Q: The target is G patch domain-containing protein 11-like, from Rhagoletis pomonella: ADERFAIGALKRCQLTCETIDVENGIKEPELSWFWPERESNLSEEANEAPEDIAIADDISDEEEFTPIEKLEMLTSYLRTSYKFCFWCGVHYKDQEDMSTNCPGEARDDH

The starting nanobody, numbered sequentially along the chain, is: QVQLQESGGGLVQAGGSLRLSCAASGSDIGDLSMGWYRQAPGKQREFVAISLIVLDFYAGSVKGRFTISRDNAKNTVYLQMNSLEPEDTAVYYCNVIQGRTWYWGQGTQVTVSA

The two are predicted to dock like this:
């Protein structure tokens, strides 16, 4: 239940993160899952490794974090980098504004 | 290409502290994401802490007790572990992410006795 919600929220947060990152001149995500997974990402490598180990290059993307951890990390990234609260949907003016006017960091604070 | 060597593990009583170190060679870590993970016997490896360029992030079970830091001049990342509990017993692995490749250390054992 909470994990299923987190998976859906994470997908939306990834879109938001990519949008804001690109607007601020960021050309690639710091971790690959910060942005949505896209088919266009296939075009940048020499072709893929053999089929039996195709997972190896993406091992860093998948199993080291739970969906809840990913969502918490990404929402924290947006707050730190841009003073943006994903749950409010608000770009705050600065840290003081966000501390005063945002109910908290977590979804449950909203 | 990047090689990582952990140190600082050992045996400590509950409530104690340890500082783990992870020295990197083969690449400058200043622009790279680095982290700490752990694996207890019979469990899957789990996230502990990661130092991203703009922030540090912690697993809920260690938040407030563990602190990740780095010294770019020494090409080293640290994990300060305070208020250790027996459930923190595990092999701790350092990693660095360069591009899409994750490089891992060999691990250092941390054992917390009651």
């Amino acid at each position: 239940a909470d994990e299923r919600f987190a998976i859906g929220a994470l997908k939306r947060c990834q879109l938001t993160c990519e949008t804001i990152d690109v607007e601020n001149g960021i050309k690639e995500p710091e971790l690959s899952w910060f942005w949505p997974e896209r088919e266009s990402n296939l075009s940048e490598e020499a072709n893929e490794a053999p089929e039996d180990i195709a997972i190896a290059d993406d091992i860093s993307d998948e199993e080291e974090f739970t969906p809840i951890e990913k969502l918490e990390m990404l929402t924290s990234y947006l707050r730190t980098s841009y003073k943006f609260c994903f749950w409010c949907g608000v770009h705050y003016k600065d840290q003081e504004d966000m501390s005063t006017n945002c109910p908290g960091e977590a979804r449950d604070d909203h | 290409q990047v090689q990582l060597q952990e140190s600082g593990g050992g045996l400590v009583q509950a409530g104690g502290s340890l500082r783990l170190s992870c020295a990197a060679s083969g690449s400058d870590i200043g622009d790279l994401s680095m982290g700490w993970y752990r694996q207890a016997p019979g469990k899957q490896r789990e996230f502990v802490a990661i130092s991203l360029i703009v922030l540090d992030f912690y697993a809920g079970s260690v938040k407030g007790r563990f602190t990740i830091s780095r010294d770019n001049a020494k090409n080293t990342v640290y994990l300060q572990m305070n208020s250790l509990e027996p459930e923190d017993t595990a092999v701790y692995y350092c990693n660095v992410i360069q591009g899409r490749t994750w490089y891992w250390g060999q691990g250092t054992q941390v054992t917390v006795s009651a």

A: Every structure and binding effect described here is inferred by computation, not observed in an experiment.

Q: What does G30A/S33P do in the binder's CDR1?

A: Computed binding is essentially unchanged, so the starting design remains the reference. Binder position 30 makes no lasting contact as either glycine or alanine. Proline at 33 gives up serine's hydrogen bond to target E30 and rests against target L31 instead, possibly an even trade.

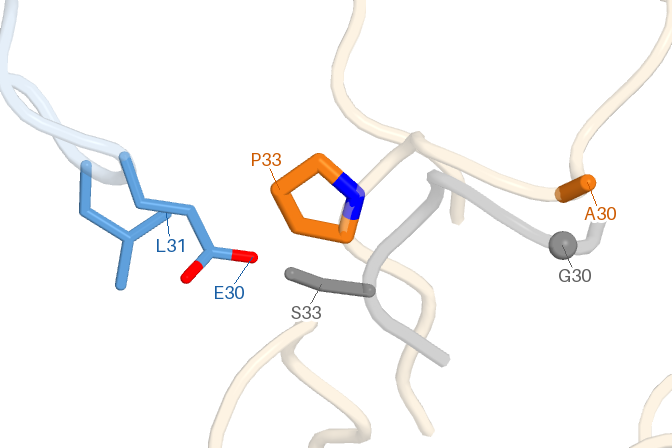
G30A/S33P near target E30 and L31, with old side chains in gray, new ones in orange and target residues in blue. Here and below, any dashes link polar atoms that lie close in one sampled model; the text goes by what most predictions agree on, which may be fewer bonds.

Q: And S33P paired with I53R, in CDR2?

A: The calculation favors this pair, which becomes the reference. Binder P33 lies against target E30 and L31, while R53 keeps isoleucine's backbone hydrogen bond and packing with E30. Arginine may suit this acidic loop, though no salt bridge appears. Since S33P brought no gain alongside G30A, I53R probably matters, but it is not tested alone.

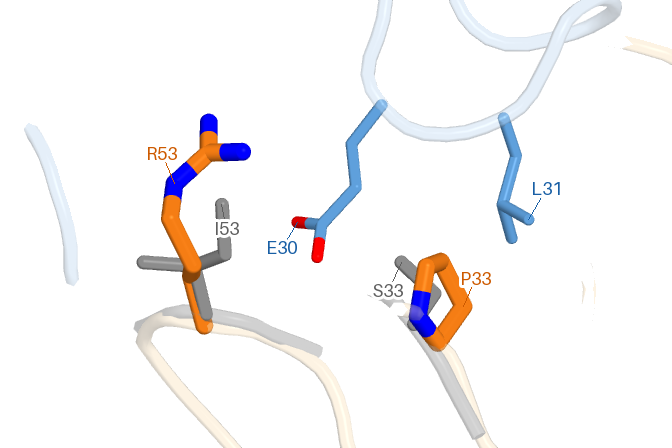
S33P/I53R beside target E30 and L31.

Q: How does L55V fare in CDR2?

A: Computed binding goes down. Leucine reaches the target's helical residues S76 and Y77, whereas the shorter valine keeps only Y77. Binder I50 and L52 also lose target M73, suggesting that the whole hydrophobic cluster loosens.

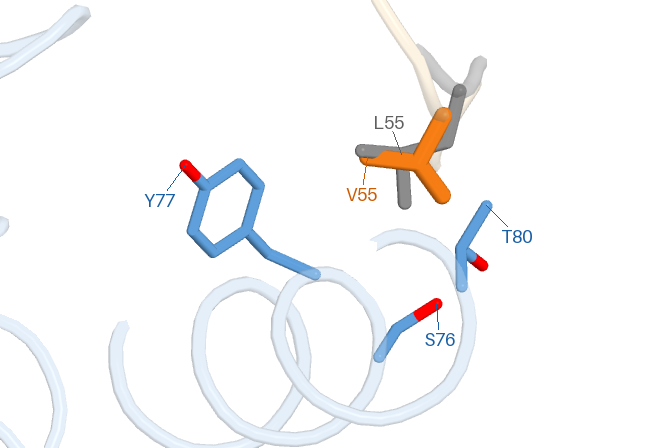
L55V with target S76, Y77 and T80.

Q: What about D31H/R100S, in CDR1 and CDR3?

A: The model is indifferent, and the reference stays. Binder residue 31 only grazes target E30 in either form. Serine at 100 drops arginine's faint contacts with target S32, D58 and S60, so little seems to be at stake.

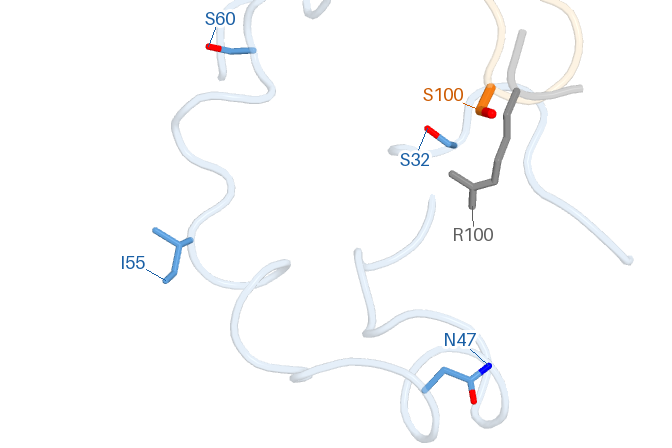
R100S among target S32, N47, I55 and S60.

Q: What happens with R53K/F57R in CDR2?

A: The design is far less likely to bind, by the model, which cannot place it reliably. In the reference, binder R53 holds target E30 and F57 covers target E72 and M73. Putting a charge where an aromatic ring met methionine is a plausible cause, but the substitutions cannot be separated.

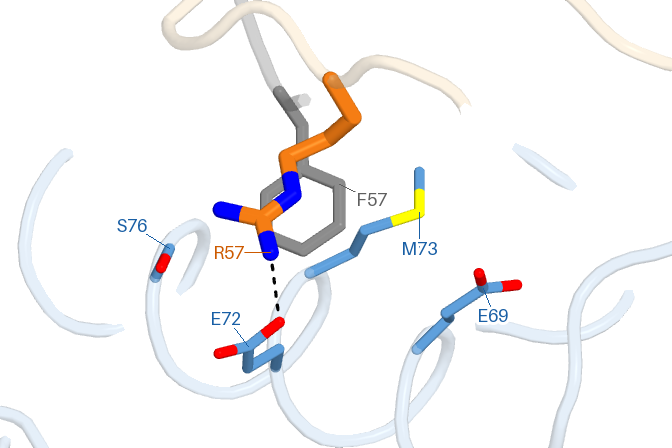
F57R with target E69, E72, M73 and S76.

Q: And I50V/L52N, also in CDR2?

A: This is strongly disfavored by the calculation, and no dependable binding geometry emerges. Binder I50 normally touches target M73, and L52 nestles among target E30, L31, F34 and M73. Shortening one and making the other polar probably deprives this largely hydrophobic patch of its partners.

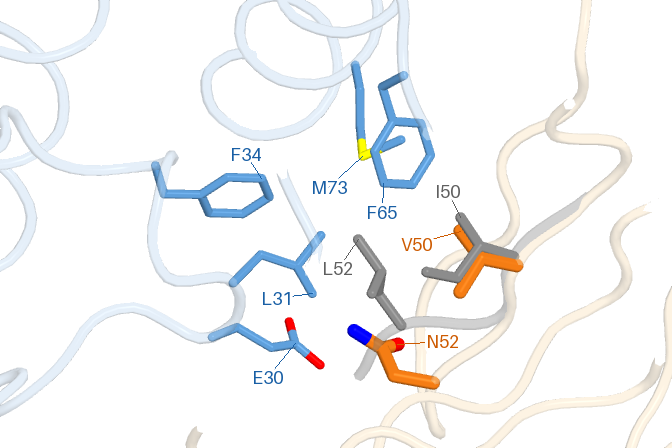
I50V/L52N overlaid on the reference pose, with target E30, L31, F34, F65 and M73.

Q: What does L52F/F57L do?

A: It lowers computed binding, and the binder shifts. Its F52 trades target E30 for Y77, while L57 adds target E69 to E72 and M73. Binder R53 gains a salt bridge to E30 but loses its backbone hydrogen bond and packing there, and P33 loses E30 too. The bulkier residue at 52 may push the binder off its seat.

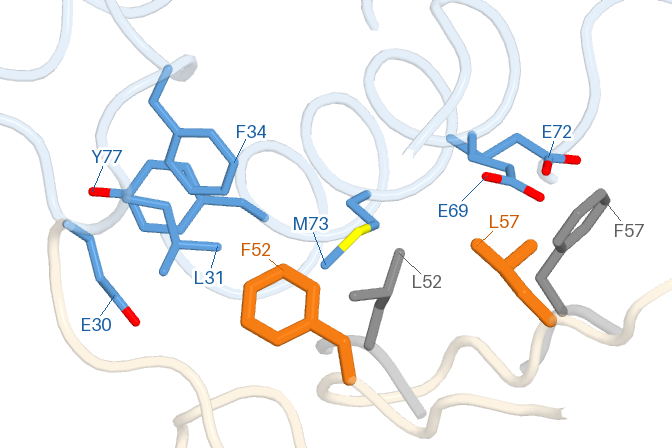
L52F/F57L near target E30, L31, F34, M73 and Y77, with the old binder overlaid on the new pose.

Q: What about L52K with W102K in CDR3?

A: Computed binding falls steeply, leaving the binder's position uncertain. The pair removes L52 from the target's hydrophobic patch and W102 from target D61 and E64. Lysine might suit those acids, but is probably costly among target L31, F34 and M73.

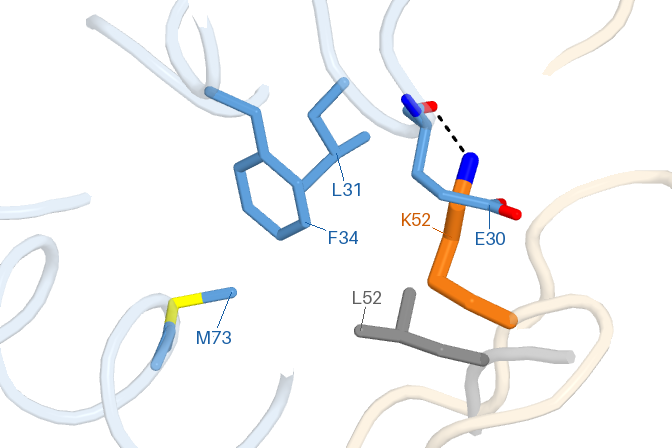
L52K with target E30, L31, F34 and M73.

Q: Does R100K make a difference?

A: Hardly any in the calculation, so it is not kept. Lysine brushes target S40 and S43 where arginine brushed S32, D58 and S60. As with serine earlier, binder position 100 looks peripheral in this reference.

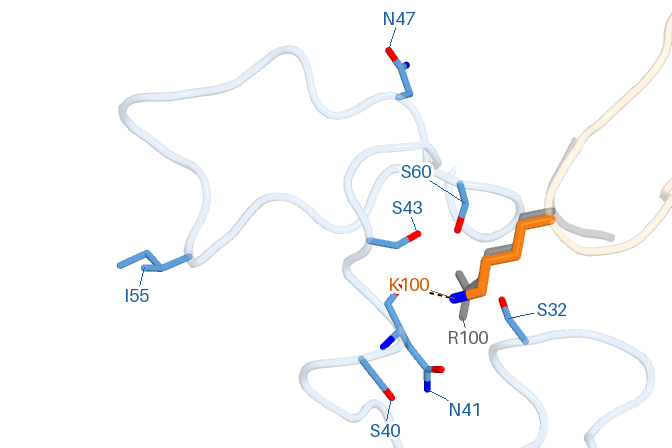
R100K near target S32, S40, S43 and S60.

Q: And L52Y/W102K?

A: The model makes this variant much less likely to bind, and docks it differently. Binder Y52 retains only target L31, while K102 leaves target D61 and E64 for a salt bridge with E69. That bridge belongs to another arrangement and apparently cannot replace the lost packing.

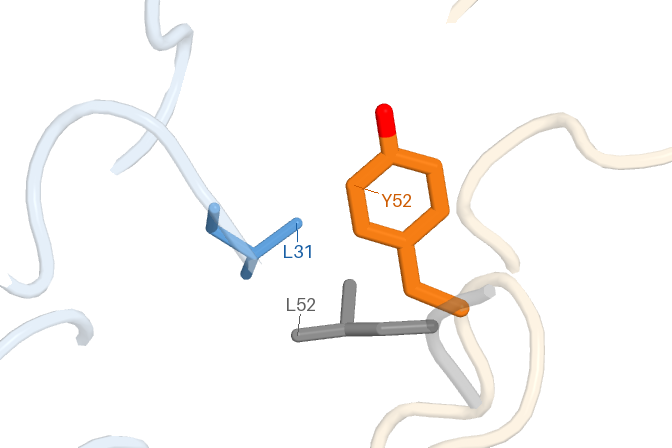
L52Y beside target L31, with the old binder overlaid on the new pose.

Q: What does T101V do in CDR3?

A: Computed binding goes up, and T101V joins the reference. Neither threonine nor valine holds a lasting contact with the target, so the contacts do not explain the gain. Exchanging a hydroxyl for a methyl could affect how the binder's loop sits, but that is conjecture.

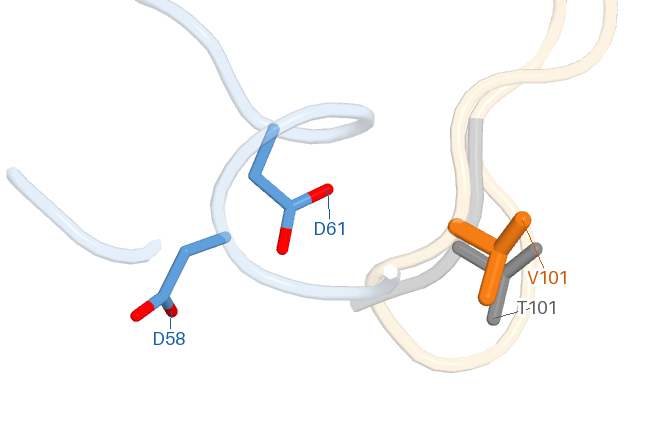
T101V with target D58 and D61.

Q: How does L55T fare?

A: The calculation disfavors it heavily. Threonine merely skims target S76 and T80, losing leucine's contact with Y77. Binder I50 and L52 come off target M73, and R53 no longer lies against E30. A short, polar side chain seems unable to support the surrounding interface.

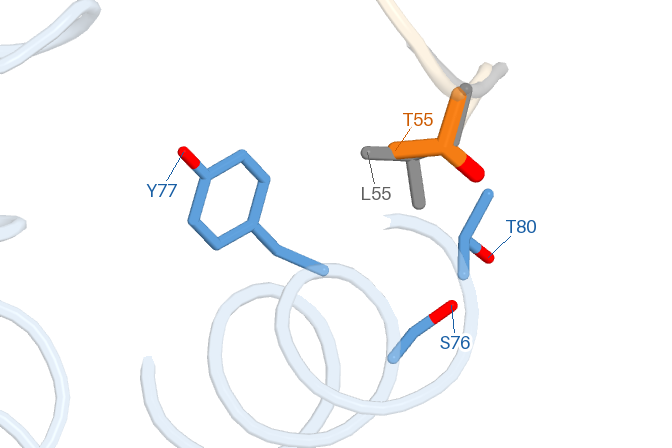
L55T with target S76, Y77 and T80.

Q: And L55W?

A: Computed binding drops sharply, and the model finds no convincing placement. Tryptophan is hydrophobic, but may be too large for the space leucine occupies against target S76 and Y77.

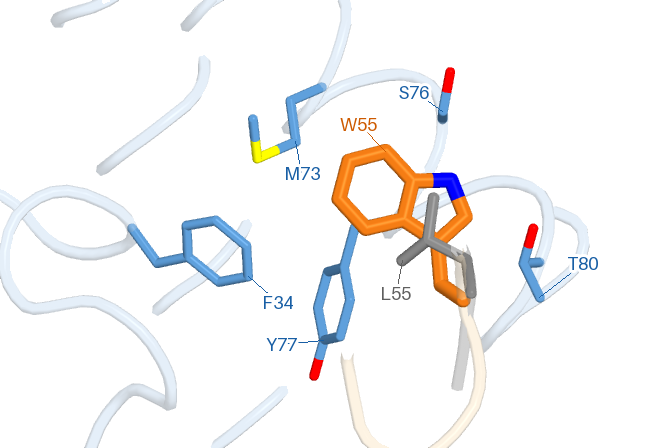
L55W overlaid on the reference pose, with target F34, M73, S76, Y77 and T80.

Q: What happens with L55I/W102A?

A: This design is more likely to bind, by the model, and becomes the reference. Binder I55 keeps target S76 and Y77 and adds T80, while A102 gives up tryptophan's contacts with target D61, E64 and F65. Elsewhere, binder F47 gains target E69, V54 gains S81, and R100 settles against S32. Isoleucine may fit the helix better, or removing tryptophan may let the binder settle; the step cannot distinguish them.

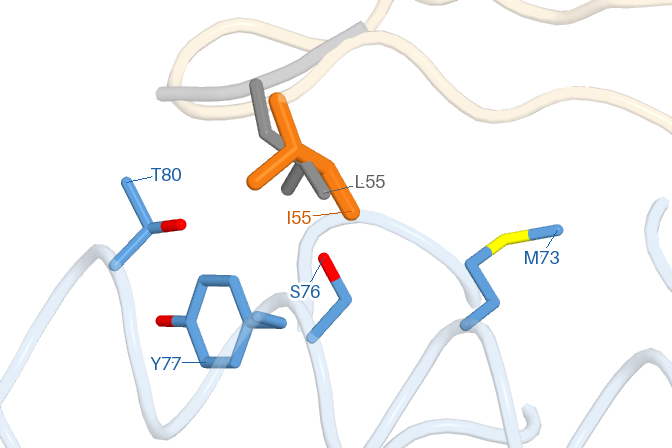
L55I with target M73, S76, Y77 and T80.

Q: What does L52K do alone?

A: It is strongly disfavored by the calculation, with no trustworthy pose. Binder L52 contacts target E30 and L31 in this reference. Lysine by itself is enough for a large predicted loss despite the nearby glutamate, which suggests that the site needs nonpolar packing more than charge pairing.

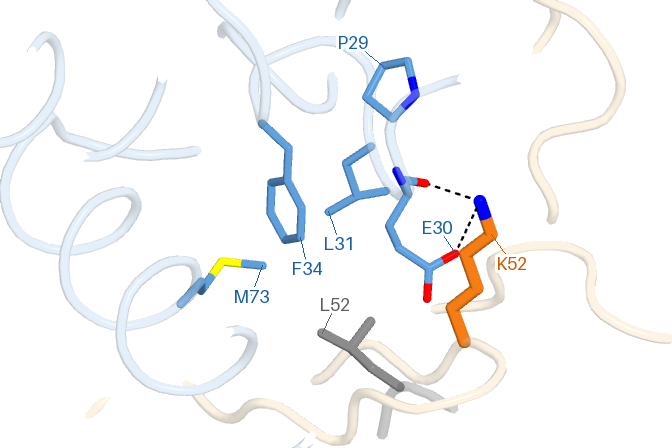
L52K with target P29, E30, L31, F34 and M73.

Q: What about V54N in CDR2?

A: Computed binding goes down. Valine sits against target Y77, T80 and S81, while asparagine loses Y77 and only grazes the others. Binder P33 also loses target E30, and R100 loses its salt bridge to target E28 and its packing with P29. The polar amide probably fits the helix less snugly, with effects across the interface.

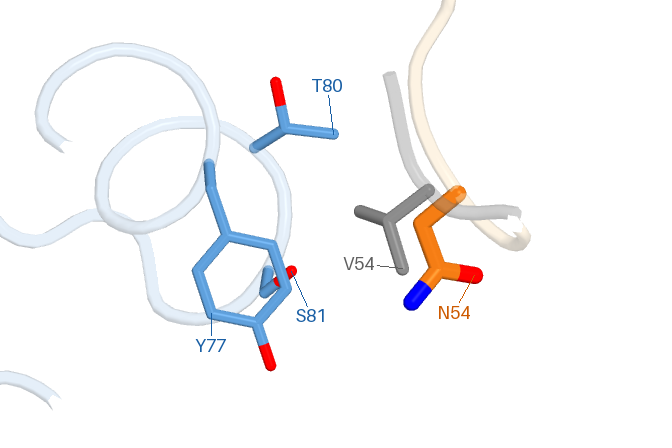
V54N with target Y77, T80 and S81.

Q: And I55S/F57Y?

A: The calculation disfavors the pair. Binder S55 keeps just a faint touch on target T80. Y57 trades target E72 for S76, retains M73 and hydrogen-bonds to the backbone of Y77. However, binder I50 loses M73, R53 loses packing with E30, and V54 loses S81. The new bond may only partly offset the missing bulk at 55.

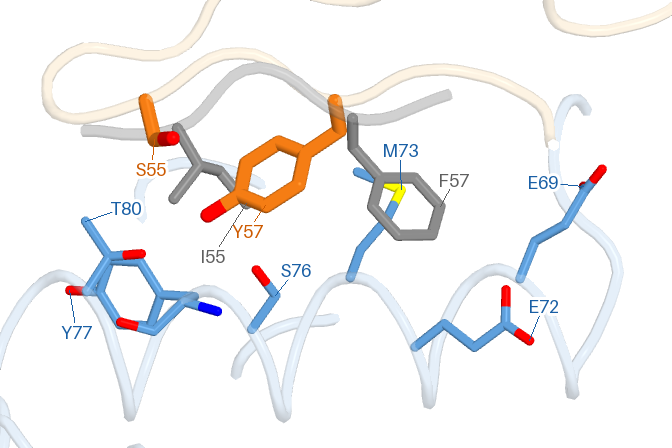
I55S/F57Y with target E72, M73, S76, Y77 and T80.

Q: What does L52Y/V54Q do?

A: By the model, binding becomes far less likely, and the complex has no well-defined arrangement. Larger, more polar residues replace binder L52, against target E30 and L31, and V54, against target Y77, T80 and S81. Either could be responsible, given the earlier results at both positions.

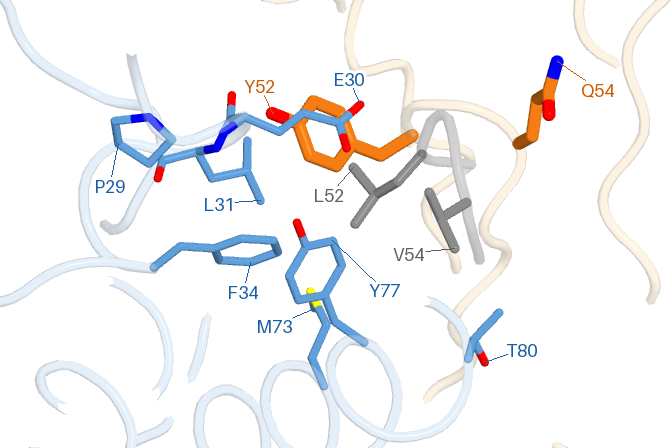
L52Y/V54Q overlaid on the reference pose, with target E30, L31, Y77 and T80.

Q: And L52T/R53L?

A: Computed binding goes down a long way. Binder T52 hydrogen-bonds to target E30 but releases L31, which binder I50 picks up. L53 keeps only the backbone bond to E30. Binder P33 loses E30 as well, and R100 loses its bonds to target E28 and the P29 backbone. The added hydrogen bond seems poor compensation for a looser grip on this loop.

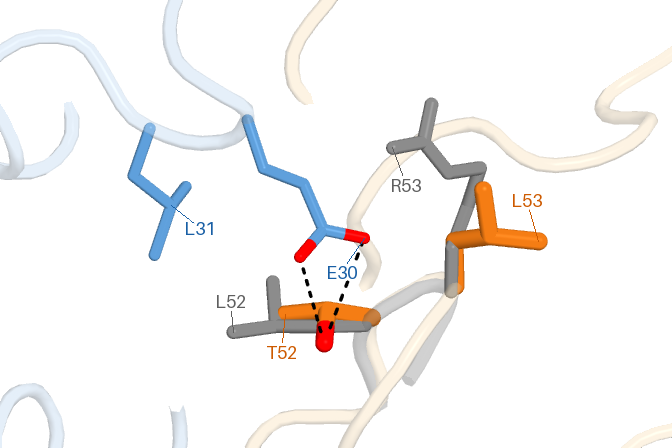
L52T/R53L beside target E30 and L31, with the old binder overlaid on the new pose.

Q: Which design comes out best overall?

A: The one carrying S33P/I53R/L55I/T101V/W102A. The calculation favors it greatly over the start, with moderate confidence in its interface. Its sequence is: QVQLQESGGGLVQAGGSLRLSCAASGSDIGDLPMGWYRQAPGKQREFVAISLRVIDFYAGSVKGRFTISRDNAKNTVYLQMNSLEPEDTAVYYCNVIQGRVAYWGQGTQVTVSA

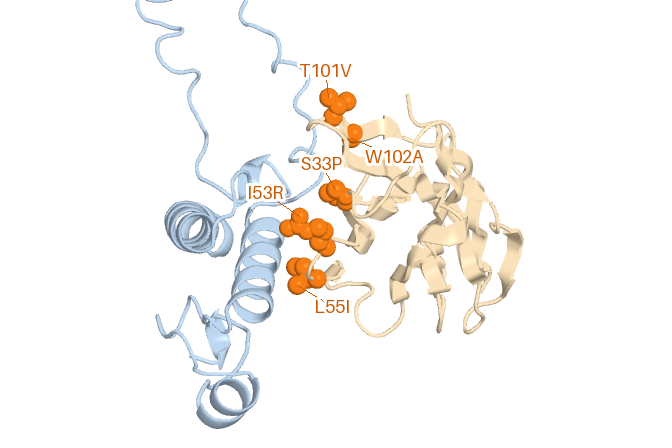
The final complex, with the target in pale blue, the binder in pale orange and side chains that differ from the start as orange spheres.

Q: What does this target want from a binder?

A: The predictions favor closely fitted hydrophobic residues in CDR2. Binder I50 and F57 cover target M73, L52 meets target E30 and L31, and V54 and I55 line the helical surface from target S76 to S81. Every variant replacing L52 is disfavored, though only lysine is tested alone. Position 55 does best with leucine or isoleucine, and 54 prefers valine to asparagine.

Around this core, the modelled interface uses binder P33 and R53 at target E30, and R100 at target E28, although R100 is replaceable in an earlier reference. Framework residues Y37, R45 and W104 meet target E64, and F47 meets F65 and E69, but none is varied. In CDR3, the model favors valine at 101 and accepts alanine at 102.

The predictions argue against charge at 52, a polar amide at 54, and short or very bulky side chains at 55. Even on this acidic target, they do not reward a new salt bridge or hydrogen bond that comes at the expense of the core packing.